Q: The target is a PsbP C-terminal domain-containing protein from Bacillota: MFKRFLEGLFLLCLIAGGFYWYSSSYNLTPNTALFALATADDQHYSDYALEFTCPDGWQVSKEEVEGKEILHHVTYIDPGGRSHGFVQIWAASKPLEKFLKESLNSPADVDLVKNLNMKPCQLGTKEGYLVSYERSAKDQVVAKEFFFVRDKCIYRISLFVKEGNWSENDEEVFNELVSSLTVKY

The starting design is a 66-residue minibinder: MLTEEERRRRRFLNSEYFLYKFLVKKARELRESGRFTPAARAELEEIAENPFVDPEIREEAREVLR

In silico complex, binder last:
């Protein structure tokens, strides 16, 4: 009896240790060292194609993207790493609604994209589609995106939140990203 | 074997791709400026070993780590 109690306690310690190790090994809570690489006071981003405003302290960078589908990509990241997103310009090879359905509502992606909501929406002077969904791969992500078309290009503004709860502050950030976006070309 | 449309769809859905690409780029900038701390190195090592990170980004991370 005493020996089996010690065996049970030992197994419990192994399970707890394994869980702690697993959590530590797979903890994707953003590491502050990389996220704090740049100090940025003003997050007004501008390049030859577009401009927009991010919250104070966010990092913003244009990224090169392979392929022919994404013509332009600008990443923004919250310094805590809780949220991130981008503005993208896609080559429009099909009507926006079809593009969105093929990208987000495929039977092959039923395990990845959940609670998909797509609706026509006008935000400021931009008329397009407001899209929200949850995505699961390694991390649970709540996504809100706005898509609109201009001059045969699809513009995508996205905000992804890792904690799985979309707050009022997230809504305000998303709305400011969309309203501040100016297409220069 | 993936079709071009399947690759496009995966690229569309893989928002973490751009997050990790950005983080590796920042790590490289730290290294080039002489500010690559042990903490930053440890974070980059986690990216290089994370199976959910695209292989090309893992390779970029390893290049920065040397």
């Amino acid at each position: 009896m005493f020996k089996r109690f010690l065996e049970g306690l030992f197994l419990l310690c192994l399970i707890a240790g394994g869980f702690y190790w697993y959590s530590s090994s797979y903890n994707l809570t953003p590491n502050t060292a990389l996220f704090a690489l740049a100090t940025a006071d003003d997050q007004h981003y501008s390049d030859y194609a577009l401009e927009f405003t991010c919250p104070d302290g966010w990092q913003v960078s244009k990224e090169e993207v392979e392929g022919k589908e994404i013509l332009h990509h600008v990443t923004y990241i919250d310094p805590g790493g809780r949220s991130h997103g981008f503005v993208q310009i896609w080559a429009a090879s099909k009507p926006l609604e079809k593009f969105l359905k093929e990208s987000l509502n495929s039977p092959a992606d039923v395990d990845l994209v959940k609670n998909l909501n797509m609706k026509p929406c006008q935000l400021g002077t931009k008329e397009g589609y407001l899209v929200s969904y949850e995505r699961s791969a390694k991390d649970q992500v709540v996504a809100k995106e706005f898509f609109f078309v201009r001059d045969k290009c699809i513009y995508r503004i996205s905000l992804f939140v890792k904690e799985g709860n979309w707050s009022e502050n997230d809504e305000e950030v998303f709305n400011e990203l969309v309203s501040s976006l100016t297409v220069k070309y | 074997m993936l079709t071009e449309e399947e690759r496009r769809r995966r690229r569309f859905l893989n928002s973490e791709y751009f997050l990790y690409k950005f983080l590796v780029k920042k790590a490289r900038e730290l290294r080039e400026s002489g500010r690559f701390t042990p903490a930053a190195r440890a974070e980059l090592e986690e990216i290089a070993e994370n199976p959910f990170v695209d292989p090309e980004i893992r390779e970029e991370a390893r290049e920065v780590l040397r």

Where does it sit?

A: Binder F12 rests among target W90, F99, L104 and F147. The binder's second helix lies across target strands bearing H73, I77 and F86, and its E43 hydrogen-bonds to the backbone of target A33 and L34. Every structure and binding outcome here is computed rather than measured.

Q: How do R11H and E43N change predicted binding?

A: They leave it about the same. H11 trades a salt bridge with target E69 for packing against V65, E66, I70 and W90, while N43 moves its backbone hydrogen bonding to target P30. Gains may offset losses. The start remains the parent sequence, the best so far, on which each candidate builds.

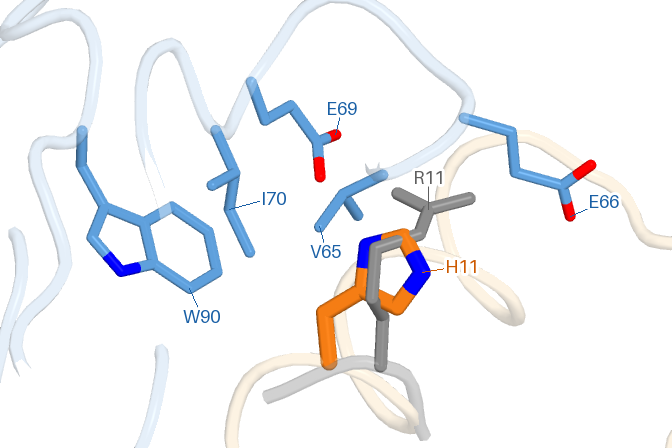
R11H, with the old side chain gray, the new one orange, and target V65, E66, E69, I70 and W90 blue. These views use one predicted model apiece and draw its polar contacts as dashes; a bond that most other predictions lack is treated as absent in the text.

Q: Would K26A with E46D make a stronger or weaker candidate?

A: Weaker, by prediction, so neither is kept. Position 26 only grazes the target, and position 46 has no steady contact in either form. Binder K25 loses its salt bridge with target E63, a possible indirect cost.

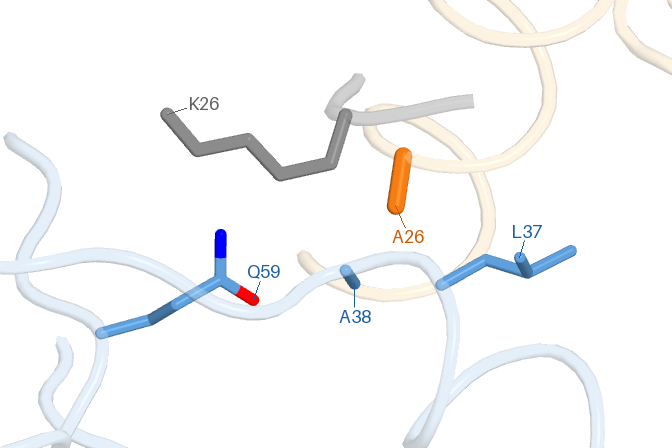
K26A beside target L37, A38 and Q59.

Q: Is E16I with F18R and E43N better, worse or a tie?

A: Far worse in the prediction, with no reliable placement of the binder. In the parent sequence, E16 pairs with target R135 and F18 lies against target V65, H73 and F86. Removing a charge pair while putting charge on a largely nonpolar patch may be responsible.

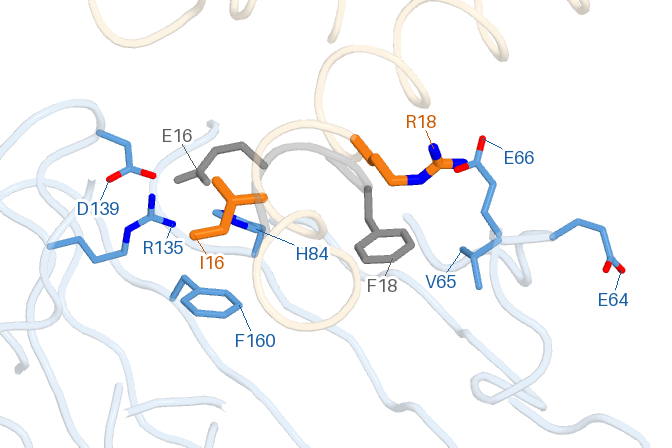
F18R and E16I near target V65, H84, R135 and F160.

Q: If R9F, L44K and I47L were the only differences, would binding stay the same?

A: No, it is predicted to fall sharply. Phenylalanine cannot replace R9's salt bridge with target D109. Binder L44 and I47 only brush target L34, so changing them might instead disturb the binder's fold. No dependable pose emerges to settle this.

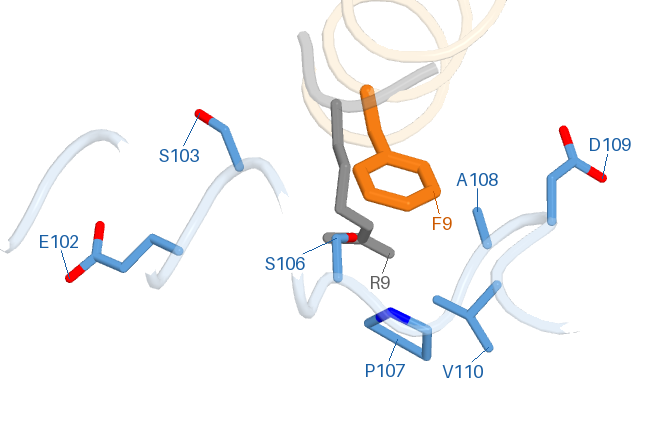
R9F near target S103, S106 and D109.

Q: Do R8K and E16Q give better affinity than the parent sequence has?

A: No, poorer predicted affinity. K8 forms a salt bridge with target E69 but gives up arginine's contacts with W90, F99 and S103. Neutral Q16 loses the salt bridge to target R135. Either loss could matter.

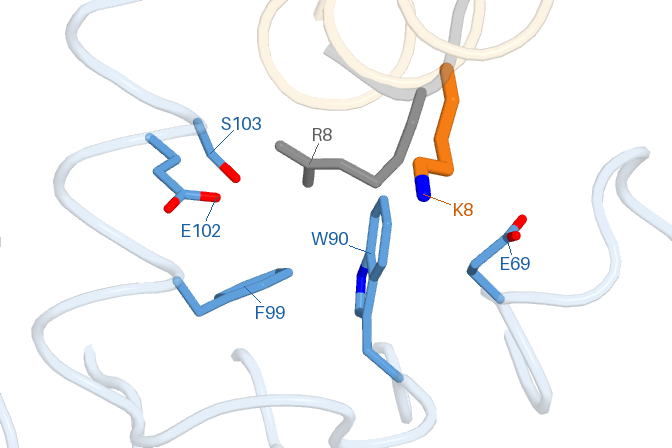
R8K beside target E69, W90, F99 and S103.

Q: Do R11K and F52Y improve binding, or are they a liability?

A: They improve predicted binding, and both enter the parent sequence. K11 keeps the salt bridge with target E69, adding a hydrogen bond to the E66 backbone and packing against I70. Y52 meets target A137 and K138 as phenylalanine does. The added contacts may help, though neither substitution is tested alone.

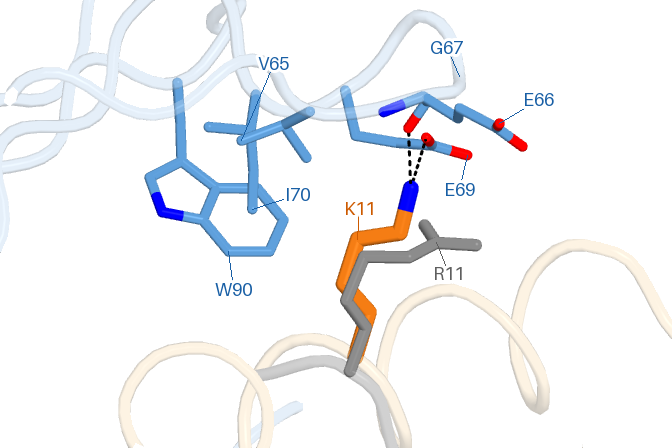
R11K beside target E66, E69 and I70.

Q: What do R8Y and L30F do to binding?

A: They erode it badly in the prediction. Y8 touches target E69 and W90 but loses F99 and the hydrogen bond to S103, and binder E5 loses its salt bridge with target K94. Position 30 touches target L37 either way, so the first helix seems the likelier trouble.

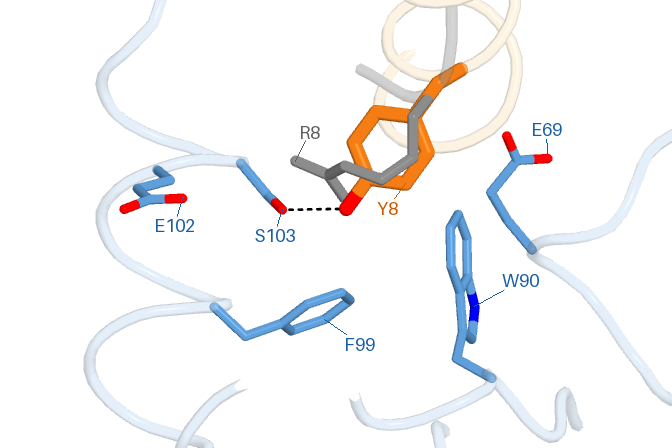
R8Y near target E69, W90, F99 and S103.

Q: Is a candidate with L13E and L23K stronger or weaker?

A: Much weaker, the prediction suggests, and the binder shifts position. L23's nonpolar packing against target L34 and F35 gives way to a lysine near target K162, where like charges probably repel. E13 loses leucine's contact with target D109, though its backbone hydrogen-bonds to R135.

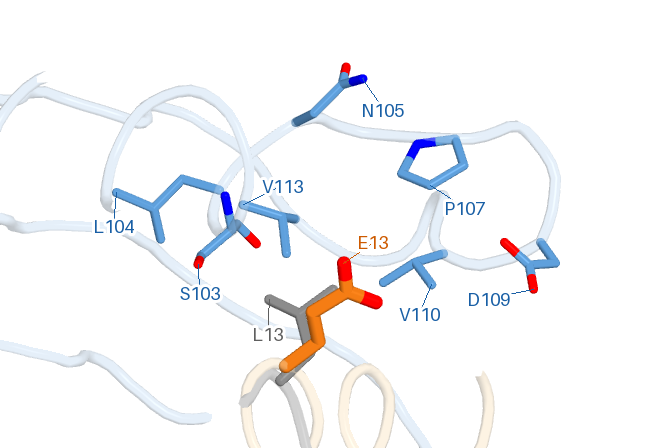
L13E near target L104, D109 and V113.

Q: Better, worse or a tie for R8L, F18Y and F22Y?

A: Better, as computed, and all three carry forward. Y22 hydrogen-bonds to target Q59 and adds contact with S61, while Y18 retains target V65, H73 and F86. Tyrosine plausibly suits these partly polar strands by combining a ring with a hydroxyl. L8 touches target E69 in place of W90, F99 and S103, and its own effect is unclear.

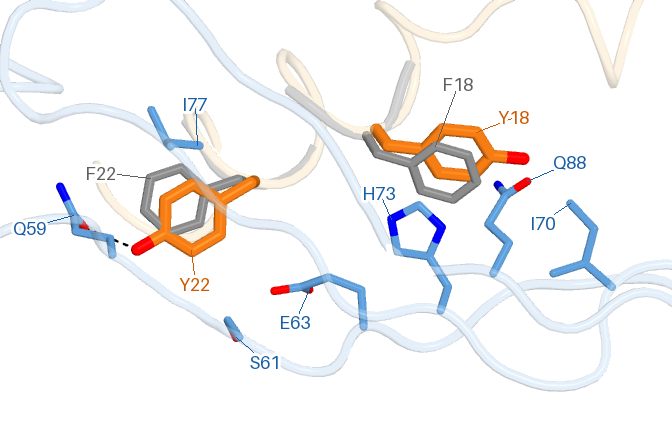
F18Y and F22Y with target Q59, S61, H73 and I77.

Q: With only Y18H and L19I changed, would binding hold steady?

A: No, it is expected to decrease. H18 keeps the same target neighbours with a smaller ring, while I19 keeps target I77 and H84 but loses F35. Isoleucine branches nearer the backbone, which may limit its reach.

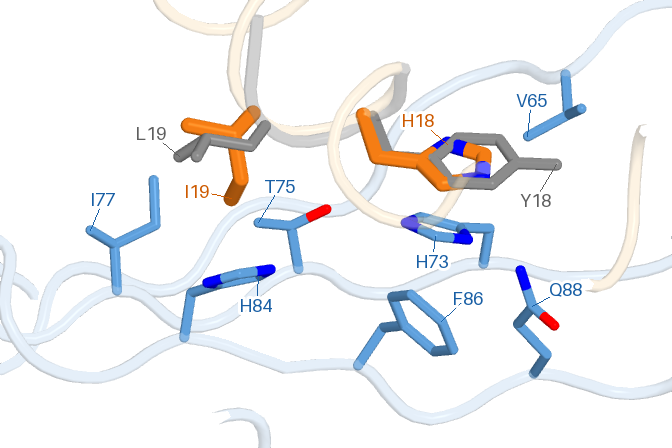
Y18H and L19I with target H73, I77, H84 and F86.

Q: Do K11R and E16D raise affinity?

A: Yes, predicted affinity is better, making this the parent sequence. R11 pairs with target E66 rather than E69, and D16 swaps the salt bridge with target R135 for a hydrogen bond to H84. Binder E4 also gains hydrogen bonds to the backbone of target G67 and K68. The cause cannot be singled out.

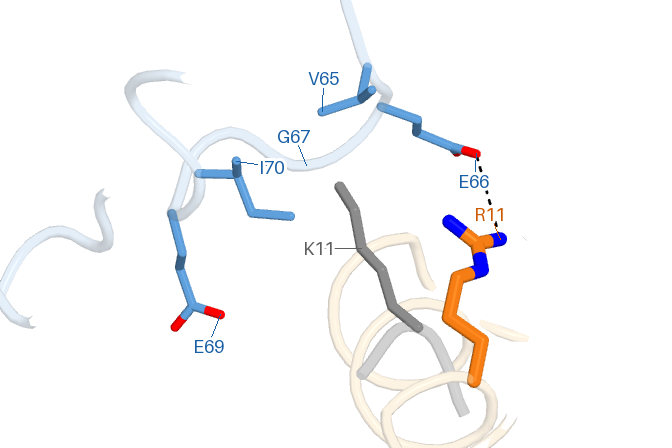
K11R beside target E66, G67 and E69.

Q: Are E4A and D16E a help or a liability?

A: A help to predicted binding, and both are kept. A4 gives up those backbone bonds, while the longer E16 regains target R135 and lies against V141, despite the nearby negative D139. The restored salt bridge may outweigh the losses, or shedding a charge near the target's acidic loop may help.

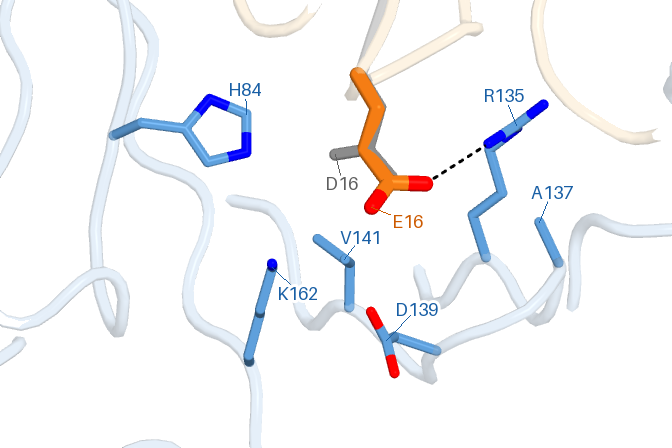
D16E among target H84, R135, D139 and V141.

Q: How do F12L and L23Q affect binding?

A: They are predicted to erode it severely. L12 keeps most of phenylalanine's neighbours but loses target L104, and polar Q23 lets go of target L34 and F35. Both probably reduce hydrophobic burial.

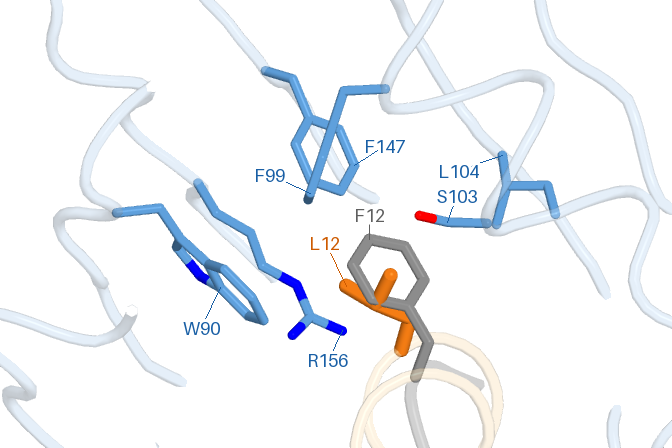
F12L among target W90, F99, L104 and F147.

Q: Would L19V with Y52R be stronger or weaker?

A: Far weaker, as modelled. The shorter V19 loses target F35, as isoleucine does. R52 gains a salt bridge with target D139 and a hydrogen bond to the K138 backbone, but loses L112 and A137. The new polar bonds apparently cannot repay the lost packing.

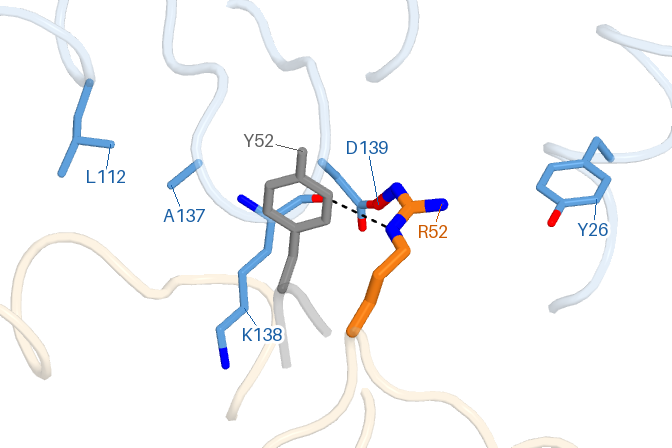
Y52R near target L112, A137, K138 and D139.

Q: How would you tag E16V with Y18P: better, worse or tie?

A: Far worse by prediction, and the binder's placement becomes uncertain. Valine cannot pair with target R135. Proline removes the aromatic ring lying against target V65, H73 and F86, and may distort the binder's second helix.

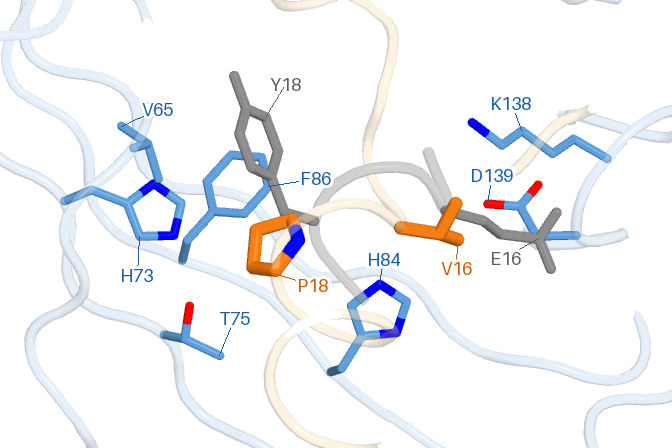
E16V and Y18P near target V65, H73, H84 and F86.

Q: If only E5R and A27D differed, would binding be unchanged?

A: No, modelled binding drops steeply, and the binder moves. Position 5 exchanges one like-charged neighbour, target E69, for another, K94. D27 loses alanine's light touch on target L34, and its charge may be unwelcome beside that nonpolar patch.

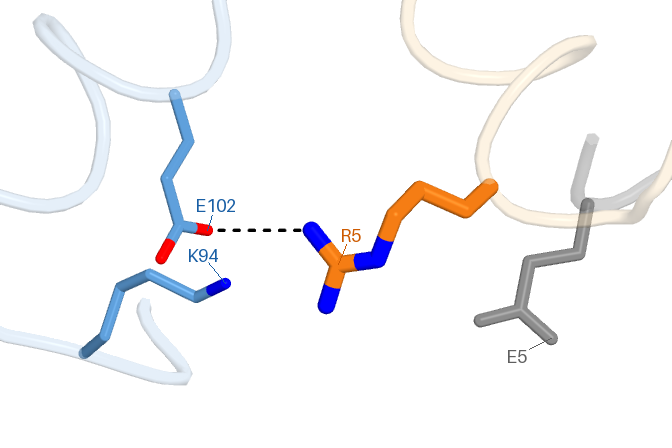
E5R near target K94 and E102, with the old binder laid onto the new pose.

Q: Do L13Y and E43R give better affinity?

A: No, much poorer predicted affinity. Y13 keeps leucine's packing and adds hydrogen bonds. R43, however, loses glutamate's bonds to the backbone of target T32, A33 and L34, and sits near positive K162. Glutamate probably caps the start of that target helix, a role arginine fills poorly.

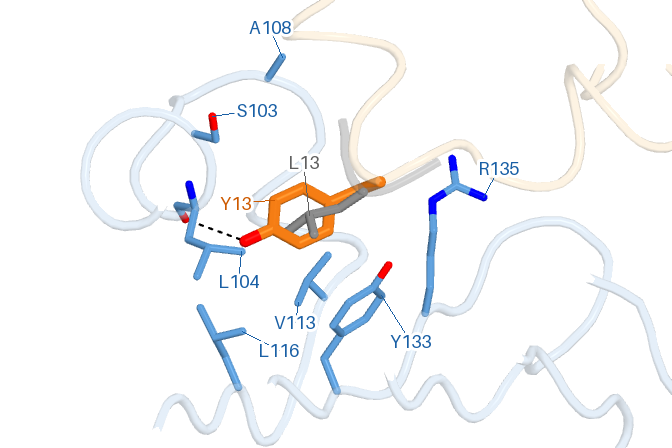
L13Y among target L104, V113, Y133 and R135.

Q: Do L8Y, E16D and A39I improve binding or hinder it?

A: They are a large predicted liability. Y8 trades target I70 for E69, D16 still pairs with target R135, and I39 adds packing against target L28 and A33. Binder R7 and R9 lose salt bridges with target E66 and E69, so the bulky ring may unsettle the first helix.

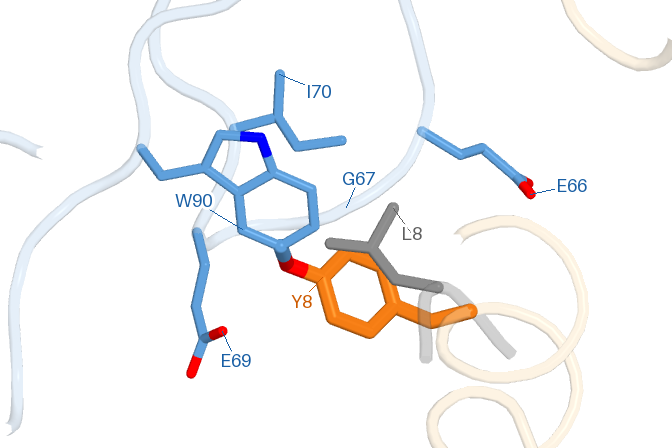
L8Y beside target E66, E69, I70 and W90.

Q: Which candidate is best overall?

A: The one from the E4A and D16E step, predicted to bind far better than the start, with a confidently modelled interface. Its net substitutions are E4A, R8L, F18Y, F22Y and F52Y: MLTAEERLRRRFLNSEYYLYKYLVKKARELRESGRFTPAARAELEEIAENPYVDPEIREEAREVLR

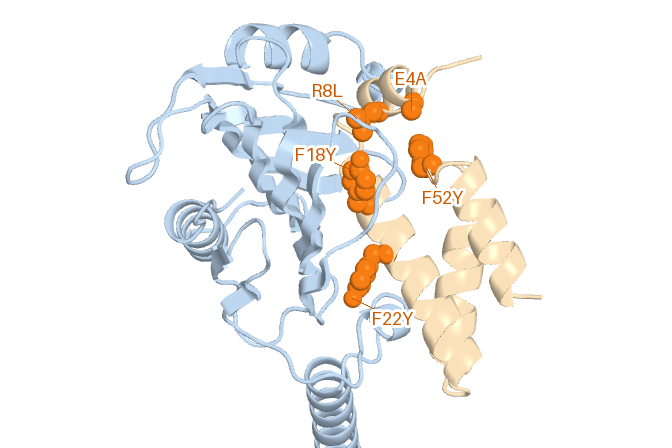
The final complex, target pale blue and binder pale orange, with side chains that differ from the start as orange spheres.

Q: What does this target want from a binder?

A: Since substitutions come in groups, individual preferences are inferences. The predictions favor a hydrophobic centre: F12 against target W90, F99 and F147, L19 reaching target F35, and L23 covering target L34 and F35. They favor aromatic rings at binder positions 18, 22 and 52, all tyrosine in the best design. Around these, they favor E16 facing target R135, E43 at the backbone of target T32 to L34, and positive first-helix residues near target E66 and E69.

They disfavor candidates with polar residues at binder position 23, valine or isoleucine at 19, arginine or proline at 18, tyrosine at 8, or arginine at 43 or 52.